The target was an XRE-family transcriptional regulator from Alkaliphilus, a protein with a helix-turn-helix DNA-binding domain.

Target sequence: MNFSARLKILRERKGLRQEDLALILNISRQAISNYEQGTRFPKDENLLITIADFFEVSTDYLLGRDYFPTELKKLVKDNDVTYEARKKSLIKQLTNRAEKLPEELIQRLISLLEALPSD

The starting design was a 69-residue minibinder with two helices joined by a loop.

Starting binder sequence: MSEEEREEADREDLERLEATLEAIYIVKVVLGVYGPRIPPSIRRELIRVLRELERMEREILARMARRRQ

Predicted complex (target, then binder):
């Protein structure tokens, strides 16, 4: 389920048809269709790695274990960034997404983030 | 439902899914980075929010899967 939706998201963001992705990965279009419908899952770890490498995401993201936009992932990995700067950046990212999420939930998250201890 | 309406519903659900997954990531980062520095009451609320976001993720994925059937 999570893999299927994430594969579709990644393909569509690059403007690729299922046929195009199938050619790039050297597999059948039907295999791509089955993966995106959730009726099949890649059995080959090397195929999963190839997909993740092509889309420049981690296999954890692809499998639904850890979803990061590349930009947010870079910010979080910067060990020189203070906790306060991280907090402000995370609140900004939530605010940018407010239209797509329930407003009450976003406000709860922002309030919780603002309540976290300072450096 | 026309094909155009179906495609728009899928696009909207993909946008909601991306936002939901980003929010999940943010909560997990906070839990990991702040760790034991998080007051227990705030940790409990973050976990409650995380579970609600994960439920939303499953609902969006299920809706998209049903639409393709």
């Amino acid at each position: 389920m999570n893999f299927s939706a994430r594969l579709k998201i990644l393909r569509e963001r690059k403007g690729l048809r299922q046929e195009d992705l199938a050619l790039i990965l050297n597999i059948s279009r039907q295999a791509i269709s089955n993966y995106e419908q959730g009726t099949r899952f890649p059995k080959d770890e090397n195929l999963l790695i190839t997909i993740a490498d092509f889309f420049e995401v981690s296999t954890d993201y692809l499998l639904g274990r850890d979803y990061f936009p590349t930009e947010l992932k870079k910010l979080v990995k910067d060990n020189d960034v203070t906790y306060e700067a991280r907090k402000k950046s995370l609140i900004k990212q939530l605010t940018n997404r407010a239209e797509k999420l329930p407003e009450e939930l976003i406000q709860r998250l922002i309030s919780l983030l603002e309540a976290l201890p300072s450096d | 439902m026309s094909e155009e309406e179906r495609e728009e519903a899928d696009r909207e659900d993909l946008e909601r899914l991306e936002a939901t997954l980003e929010a999940i990531y943010i909560v997990k980062v906070v839990l990991g980075v702040y760790g034991p520095r998080i007051p227990p009451s705030i940790r409990r609320e973050l976990i409650r929010v995380l579970r609600e976001l994960e439920r939303m993720e499953r609902e969006i994925l299920a809706r998209m899967a049903r639409r393709r059937q």

The site lay mainly along the target's C-terminal helices, where Tyr83 and a series of leucines from Leu90 to Leu116 formed a hydrophobic surface bordered by Arg97, Lys100 and Arg108. The starting binder also reached the target's N-terminal region and the segment around Tyr67. All structures and binding effects described here were predicted by computation, and none was measured.

## Trial 1: G32K

Binder Gly32, in the first helix, had no consistent contact with the target. Replacing it with lysine was predicted to boost binding, and G32K was carried forward. Lys32 made no lasting contact either, so the interface did not explain the gain. Lysine favors helices more than glycine does and may have steadied the binder itself.

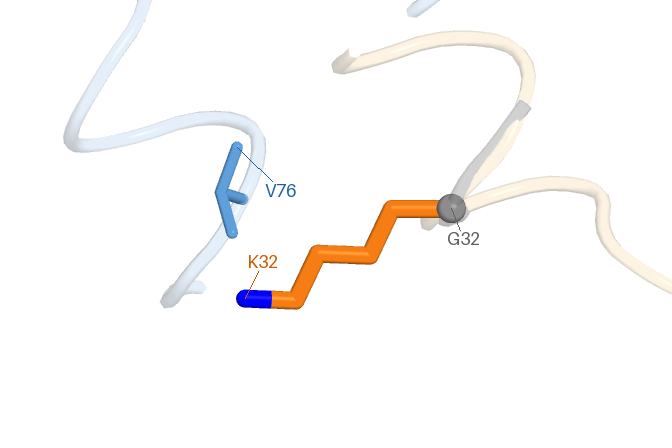
G32K is shown near target Val76, with the old side chain gray, the new one orange and target residues blue, as in all the close-ups. Each close-up shows one of several predicted models, with close polar atoms joined by dashes; only those that persist from model to model count as bonds in the text.

## Trial 2: V29M, L46V and M56L

Binder Val29, in the first helix, rested on target Val76 and Leu90. In the second helix, Leu46 met target Leu112, and Met56 met target Pro102 and Leu105. With all three replaced, computed binding went down sharply, and the set was discarded. Met29 and Val46 kept the same partners, but Leu56 lost Leu105. Altered side-chain shapes may have spoiled the hydrophobic fit, though no single substitution could be blamed.

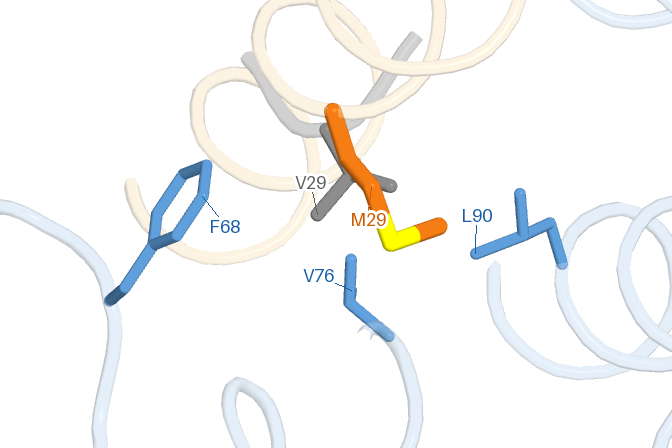
V29M is shown with target Phe68, Val76 and Leu90.

## Trial 3: R68Y

Near the binder's C-terminus, Arg68 lay against target Glu12. Tyrosine was predicted to be tolerated, leaving the running best in place. Its ring touched both Glu12 and target Arg13, while binder Leu21 lost contact with target Tyr67. A positive charge at this end of the helix appeared dispensable.

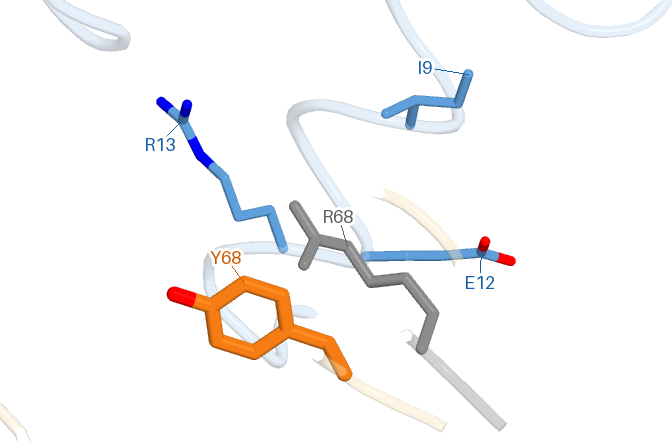
R68Y is shown with target Ile9, Glu12 and Arg13.

## Trial 4: E52L

Binder Glu52, in the second helix, formed a salt bridge with target Arg108. Computed binding held level after E52L, which was not kept. Leu52 only grazed target Leu105, while binder Val49 gained contact with Arg108. Either the salt bridge contributed little or the new packing offset its loss.

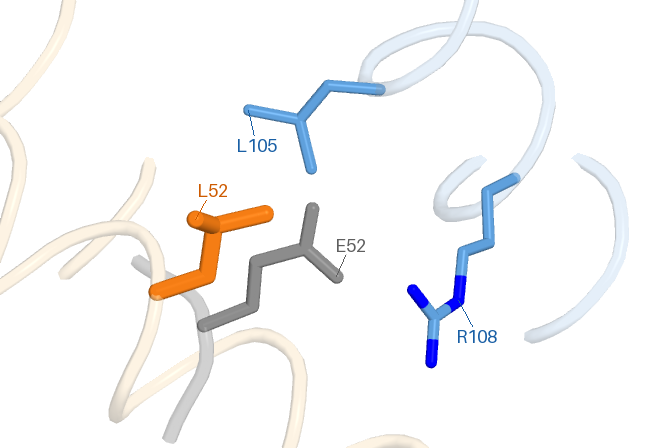
E52L is shown with target Leu105 and Arg108.

## Trial 5: E45K

Earlier in the same helix, binder Glu45 leaned on target Leu112. Reversing its charge was predicted to be tolerated, and the running best stood. Lys45 also leaned on Leu112, suggesting that this contact relied on the aliphatic stem common to both side chains.

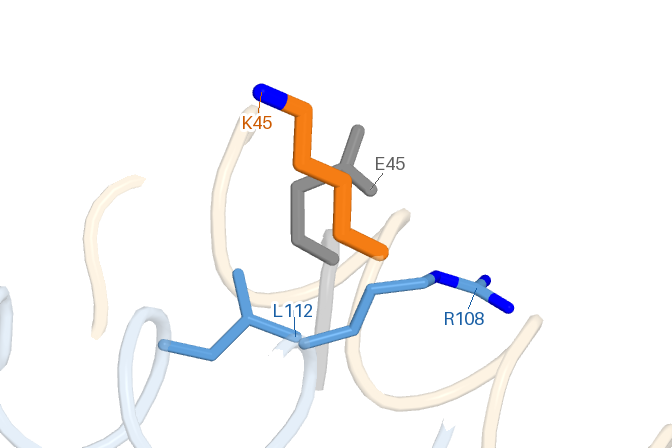
E45K is shown with target Arg108 and Leu112.

## Trial 6: E15I, R37T and M64L

In the binder's first helix, Glu15 formed a salt bridge with target Lys100, while Arg37 lay on target Tyr83 and hydrogen-bonded to the backbone of target Ser118. Binder Met64, in the second helix, touched target Ile9. The three substitutions were predicted to diminish binding greatly and were dropped.

Ile15 still touched Lys100 but could not pair with its charge. Thr37 lost both of the arginine's partners and merely brushed target Pro117, and Leu64 had no regular partner. Shorter side chains probably cost both reach and polar bonding, but their separate effects were unresolved.

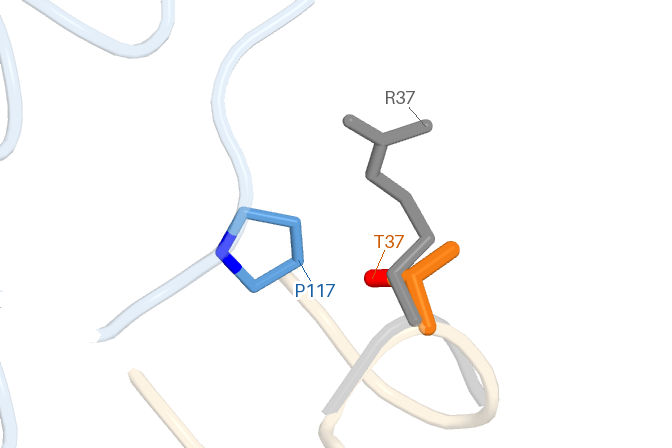
R37T is shown near target Pro117, with the old binder superimposed on the new pose.

## Trial 7: R11M, R16K and R68E

Binder Arg11 and Arg16 sat in the first helix, the former without a stable partner and the latter just reaching target Lys100. Binder Arg68 touched target Glu12. Computed binding stayed about the same, so the set was not adopted. Met11 and Glu68 made no persistent contacts, and Lys16 only skimmed target Lys100 and Leu101. All three positions seemed peripheral.

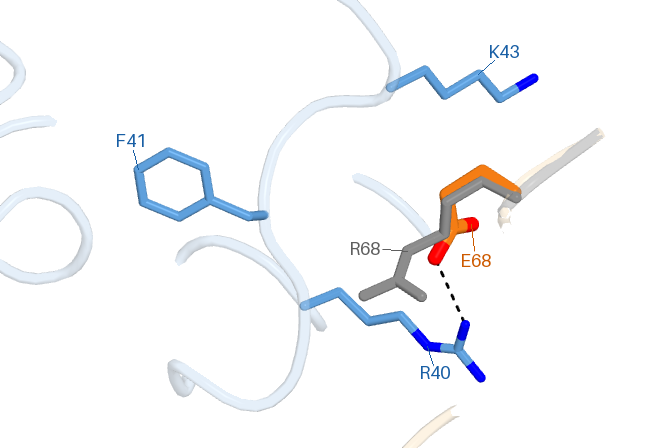
R68E is shown with target Arg40, Phe41 and Lys43, with the old binder superimposed on the new pose.

## Trial 8: Y34W

Late in the first helix, binder Tyr34 contacted target Tyr83, Leu116 and Pro117 and hydrogen-bonded to the Tyr83 backbone. Tryptophan was predicted to be advantageous, and Y34W joined G32K in the running best.

Trp34 kept those packing partners and added target Arg86, Lys87 and Leu90, while the hydrogen bond moved to the backbone of Pro117. The larger indole probably filled the space between the target's helix and tail more completely, while still offering a hydrogen-bond donor.

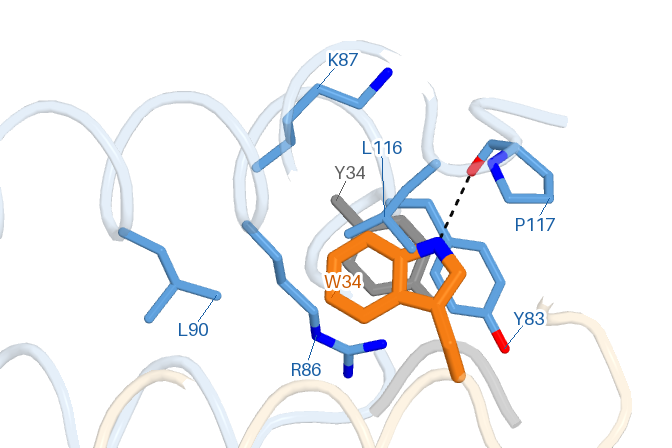
Y34W is shown with target Tyr83, Arg86, Lys87, Leu90, Leu116 and Pro117.

## Trial 9: I42F

Binder Ile42, early in the second helix, touched target Ala115. I42F made no appreciable difference to computed binding and was set aside. The ring extended to target Leu112 and Leu116, but binder Pro39 lost target Pro117. A wider hydrophobic contact was apparently insufficient by itself.

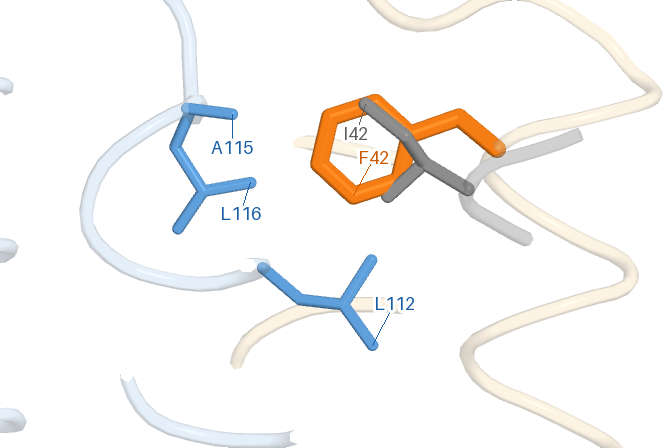
I42F is shown with target Leu112, Ala115 and Leu116.

## Trial 10: Y25V, W34L and L46D

Binder Tyr25, midway along the first helix, lay on target Asp66 and Phe68. Binder Trp34 sat between target Tyr83 and Pro117, and binder Leu46 rested on target Leu112. This combination was predicted to be severely damaging and was rejected. The complex could not be modelled reliably, so its contacts were unknown. Shrinking two aromatic residues and placing a charge against a leucine were all plausible causes.

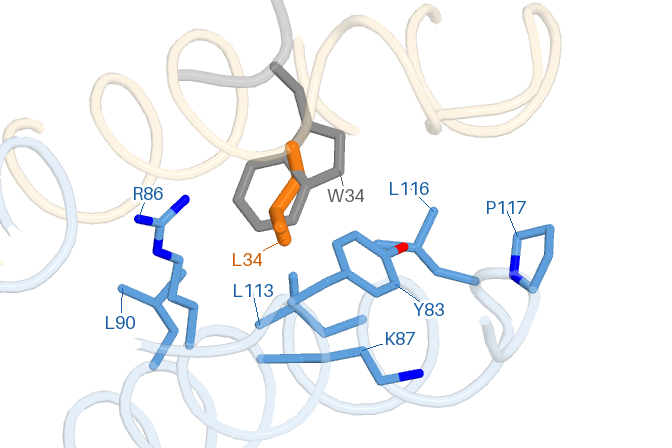
W34L is shown with target Tyr83, Arg86, Lys87, Leu90, Leu113, Leu116 and Pro117.

## Trial 11: Y25R, I42F and E52D

On the binder, Tyr25 contacted target Asp66 and Phe68, Ile42 touched target Ala115, and Glu52 paired with target Arg108. Computed binding went up, and all three substitutions entered the running best.

The binder shifted on the target, losing contacts with target Val76 while binder Glu22 gained target Arg97 and binder Ile38 gained target Pro117. Arg25 lightly touched target Gln93, Phe42 spanned target Leu112, Ala115 and Leu116, and Asp52 preserved the salt bridge. Because I42F alone had been neutral, the gain presumably required at least one of the other substitutions, perhaps through the altered pose.

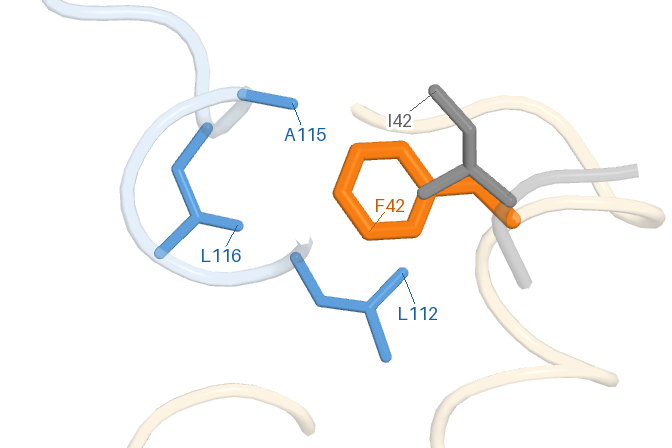
I42F is shown with target Leu112, Ala115 and Leu116.

## Trial 12: A19S

Binder Ala19, in the first helix, sat against target Arg97 and Leu101. A19S was predicted to boost binding and was retained. Ser19 contacted target Ala98 and Lys100 and formed a hydrogen bond to the Lys100 backbone. A small hydroxyl-bearing side chain probably suited the exposed backbone of this target loop, enough to outweigh the lost salt bridge between binder Glu18 and Arg97.

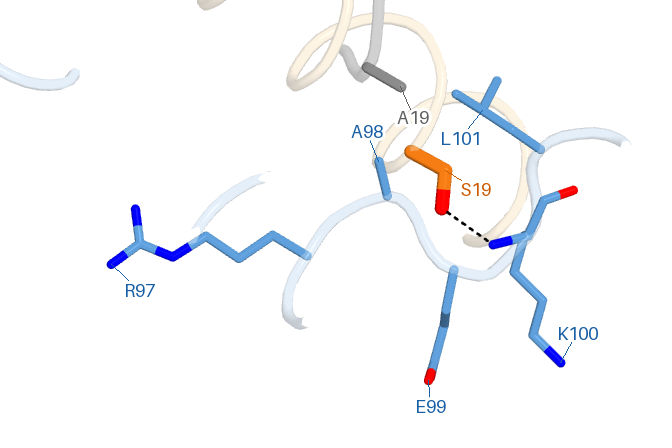
A19S is shown with target Arg97, Ala98, Glu99, Lys100 and Leu101.

## Trial 13: R48E

Binder Arg48, in the second helix, lay close to the similarly charged target Arg108. Glutamate was predicted to be tolerated but was not carried forward. Glu48 removed the like-charge pairing without forming a durable contact. The repulsion may have been weak, as is common between solvent-exposed charges.

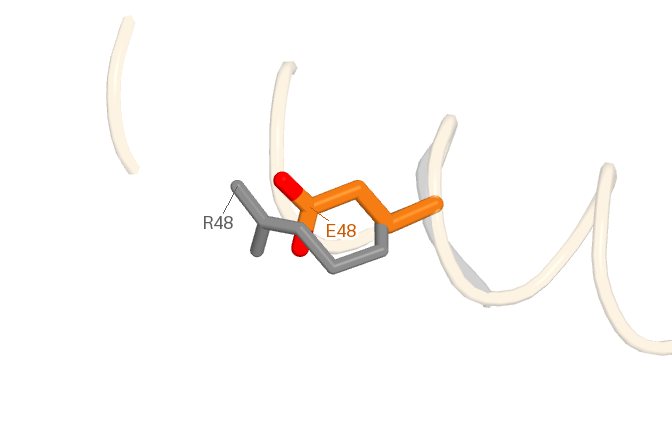
R48E is shown with the old binder superimposed on the new pose and no target residue near enough to draw.

## Trial 14: W34Y

Binder Trp34 packed among target Tyr83, Arg86, Lys87, Leu90, Leu116 and Pro117 and bonded to the Pro117 backbone. Restoring tyrosine was predicted to diminish binding, so tryptophan stayed. Tyr34 hydrogen-bonded to the backbones of Tyr83 and Lys87 but no longer packed against Arg86, Lys87 or Leu90. Together with trial 8, this suggested that filling the pocket mattered more than the bonds tyrosine could offer.

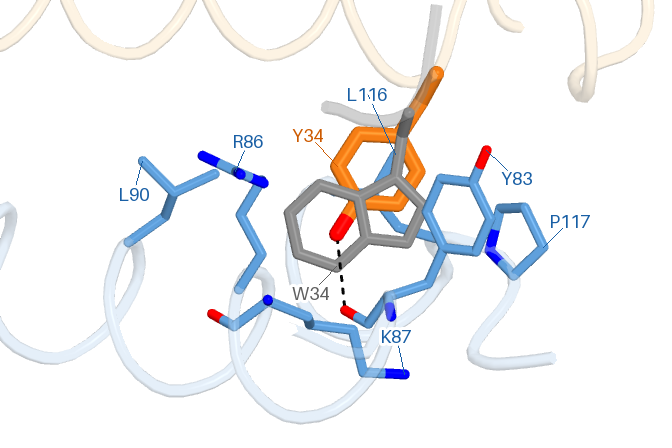
W34Y is shown with target Tyr83, Arg86, Lys87, Leu90, Leu116 and Pro117.

## Trial 15: S19A, W34Y and F42I

Three binder positions reverted to their starting residues. Beforehand, Ser19 bonded to the target's Lys100 backbone, Trp34 filled the pocket beside target Tyr83, and Phe42 covered target Leu112, Ala115 and Leu116. Computed binding went down steeply, and the running best was unchanged.

The pose moved, Ala19 lacked the hydrogen bond, Tyr34 packed less widely and Ile42 missed Leu116. The loss exceeded that from W34Y alone, implying a further cost from one or both of the other reversions.

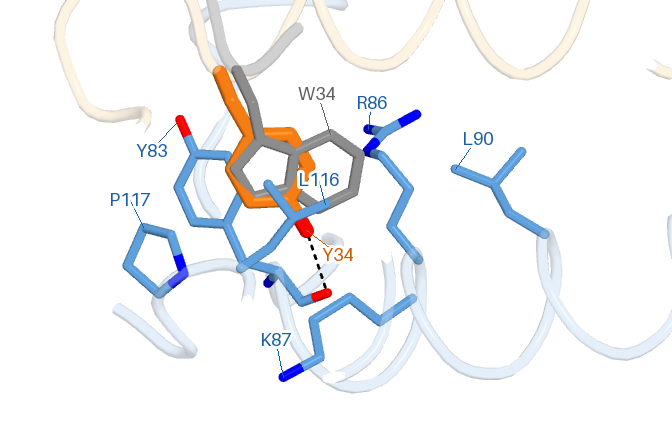
W34Y is shown with target Tyr83, Arg86, Lys87, Leu90, Leu116 and Pro117.

## Trial 16: V49I

In the second helix, binder Val49 touched target Arg108 and Leu109. With isoleucine, computed binding was essentially unchanged, and valine was kept. Ile49 retained only Leu109, and binder Met56 lost target Pro102. There seemed to be room for the extra carbon but no benefit from it.

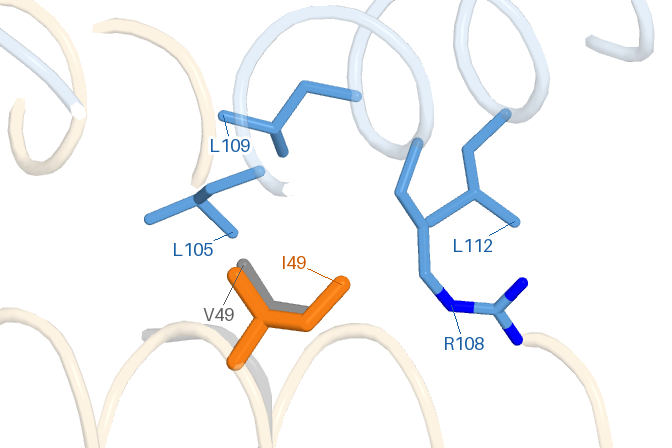
V49I is shown with target Leu105, Arg108, Leu109 and Leu112.

## Trial 17: E22I

Binder Glu22, in the first helix, lay against target Arg97. E22I was predicted to be damaging and was not adopted. Ile22 touched Arg97 and target Tyr67, and the binder shifted so that its Val29, Lys32 and Val33 met target Val76. These added contacts did not explain the loss. Glutamate may have better suited the positive charge of Arg97, although no salt bridge between them was modelled in the running best.

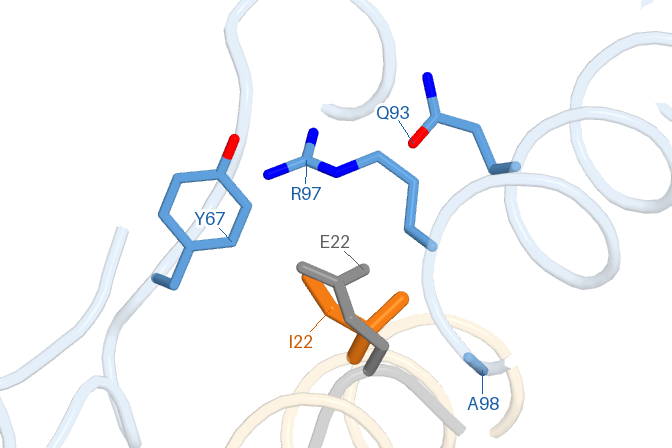
E22I is shown with target Tyr67, Gln93, Arg97 and Ala98, with the old binder superimposed on the new pose.

## The final design and its interface

The best design overall came from trial 12 and carried A19S, Y25R, G32K, Y34W, I42F and E52D. Its computed binding was far above that of the starting design, and its interface was modelled with confidence.

Final binder sequence: MSEEEREEADREDLERLESTLEAIRIVKVVLKVWGPRIPPSFRRELIRVLRDLERMEREILARMARRRQ

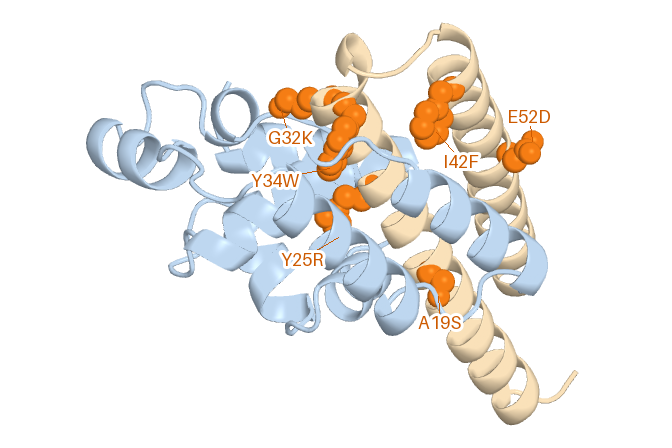
The whole final complex is shown with the target pale blue, the binder pale orange and side chains that differ from the start as orange spheres.

The predictions favored a hydrophobic core with well-placed hydrogen bonds. The clearest preferences were tryptophan at binder position 34, between target Tyr83 and Pro117, and serine at binder position 19, beside the target's Lys100 backbone. Binder Ile26, Val29, Val30, Phe42, Leu46, Val49, Leu53 and Met56 covered the target's leucine-rich surface, although not all were tested.

Around this core, the predictions favored binder Glu22 beside target Arg97 and binder Lys32 over glycine. Binder Arg25, Phe42 and Asp52 were supported only as a group, with Arg25 hydrogen-bonding to target Gln93 in the final model. The evidence for keeping binder Glu15 and Arg37, which finally paired with target Lys100 and Asp119, was also collective. Binder positions 45, 48, 52 and 68 accepted changes of charge.

The predictions argued against a smaller residue at binder position 34 and isoleucine at position 22. They also cautioned against reshaping several core residues together, placing a charge against target Leu112, or shortening the charged residues at the rim, though those warnings came only from combined substitutions.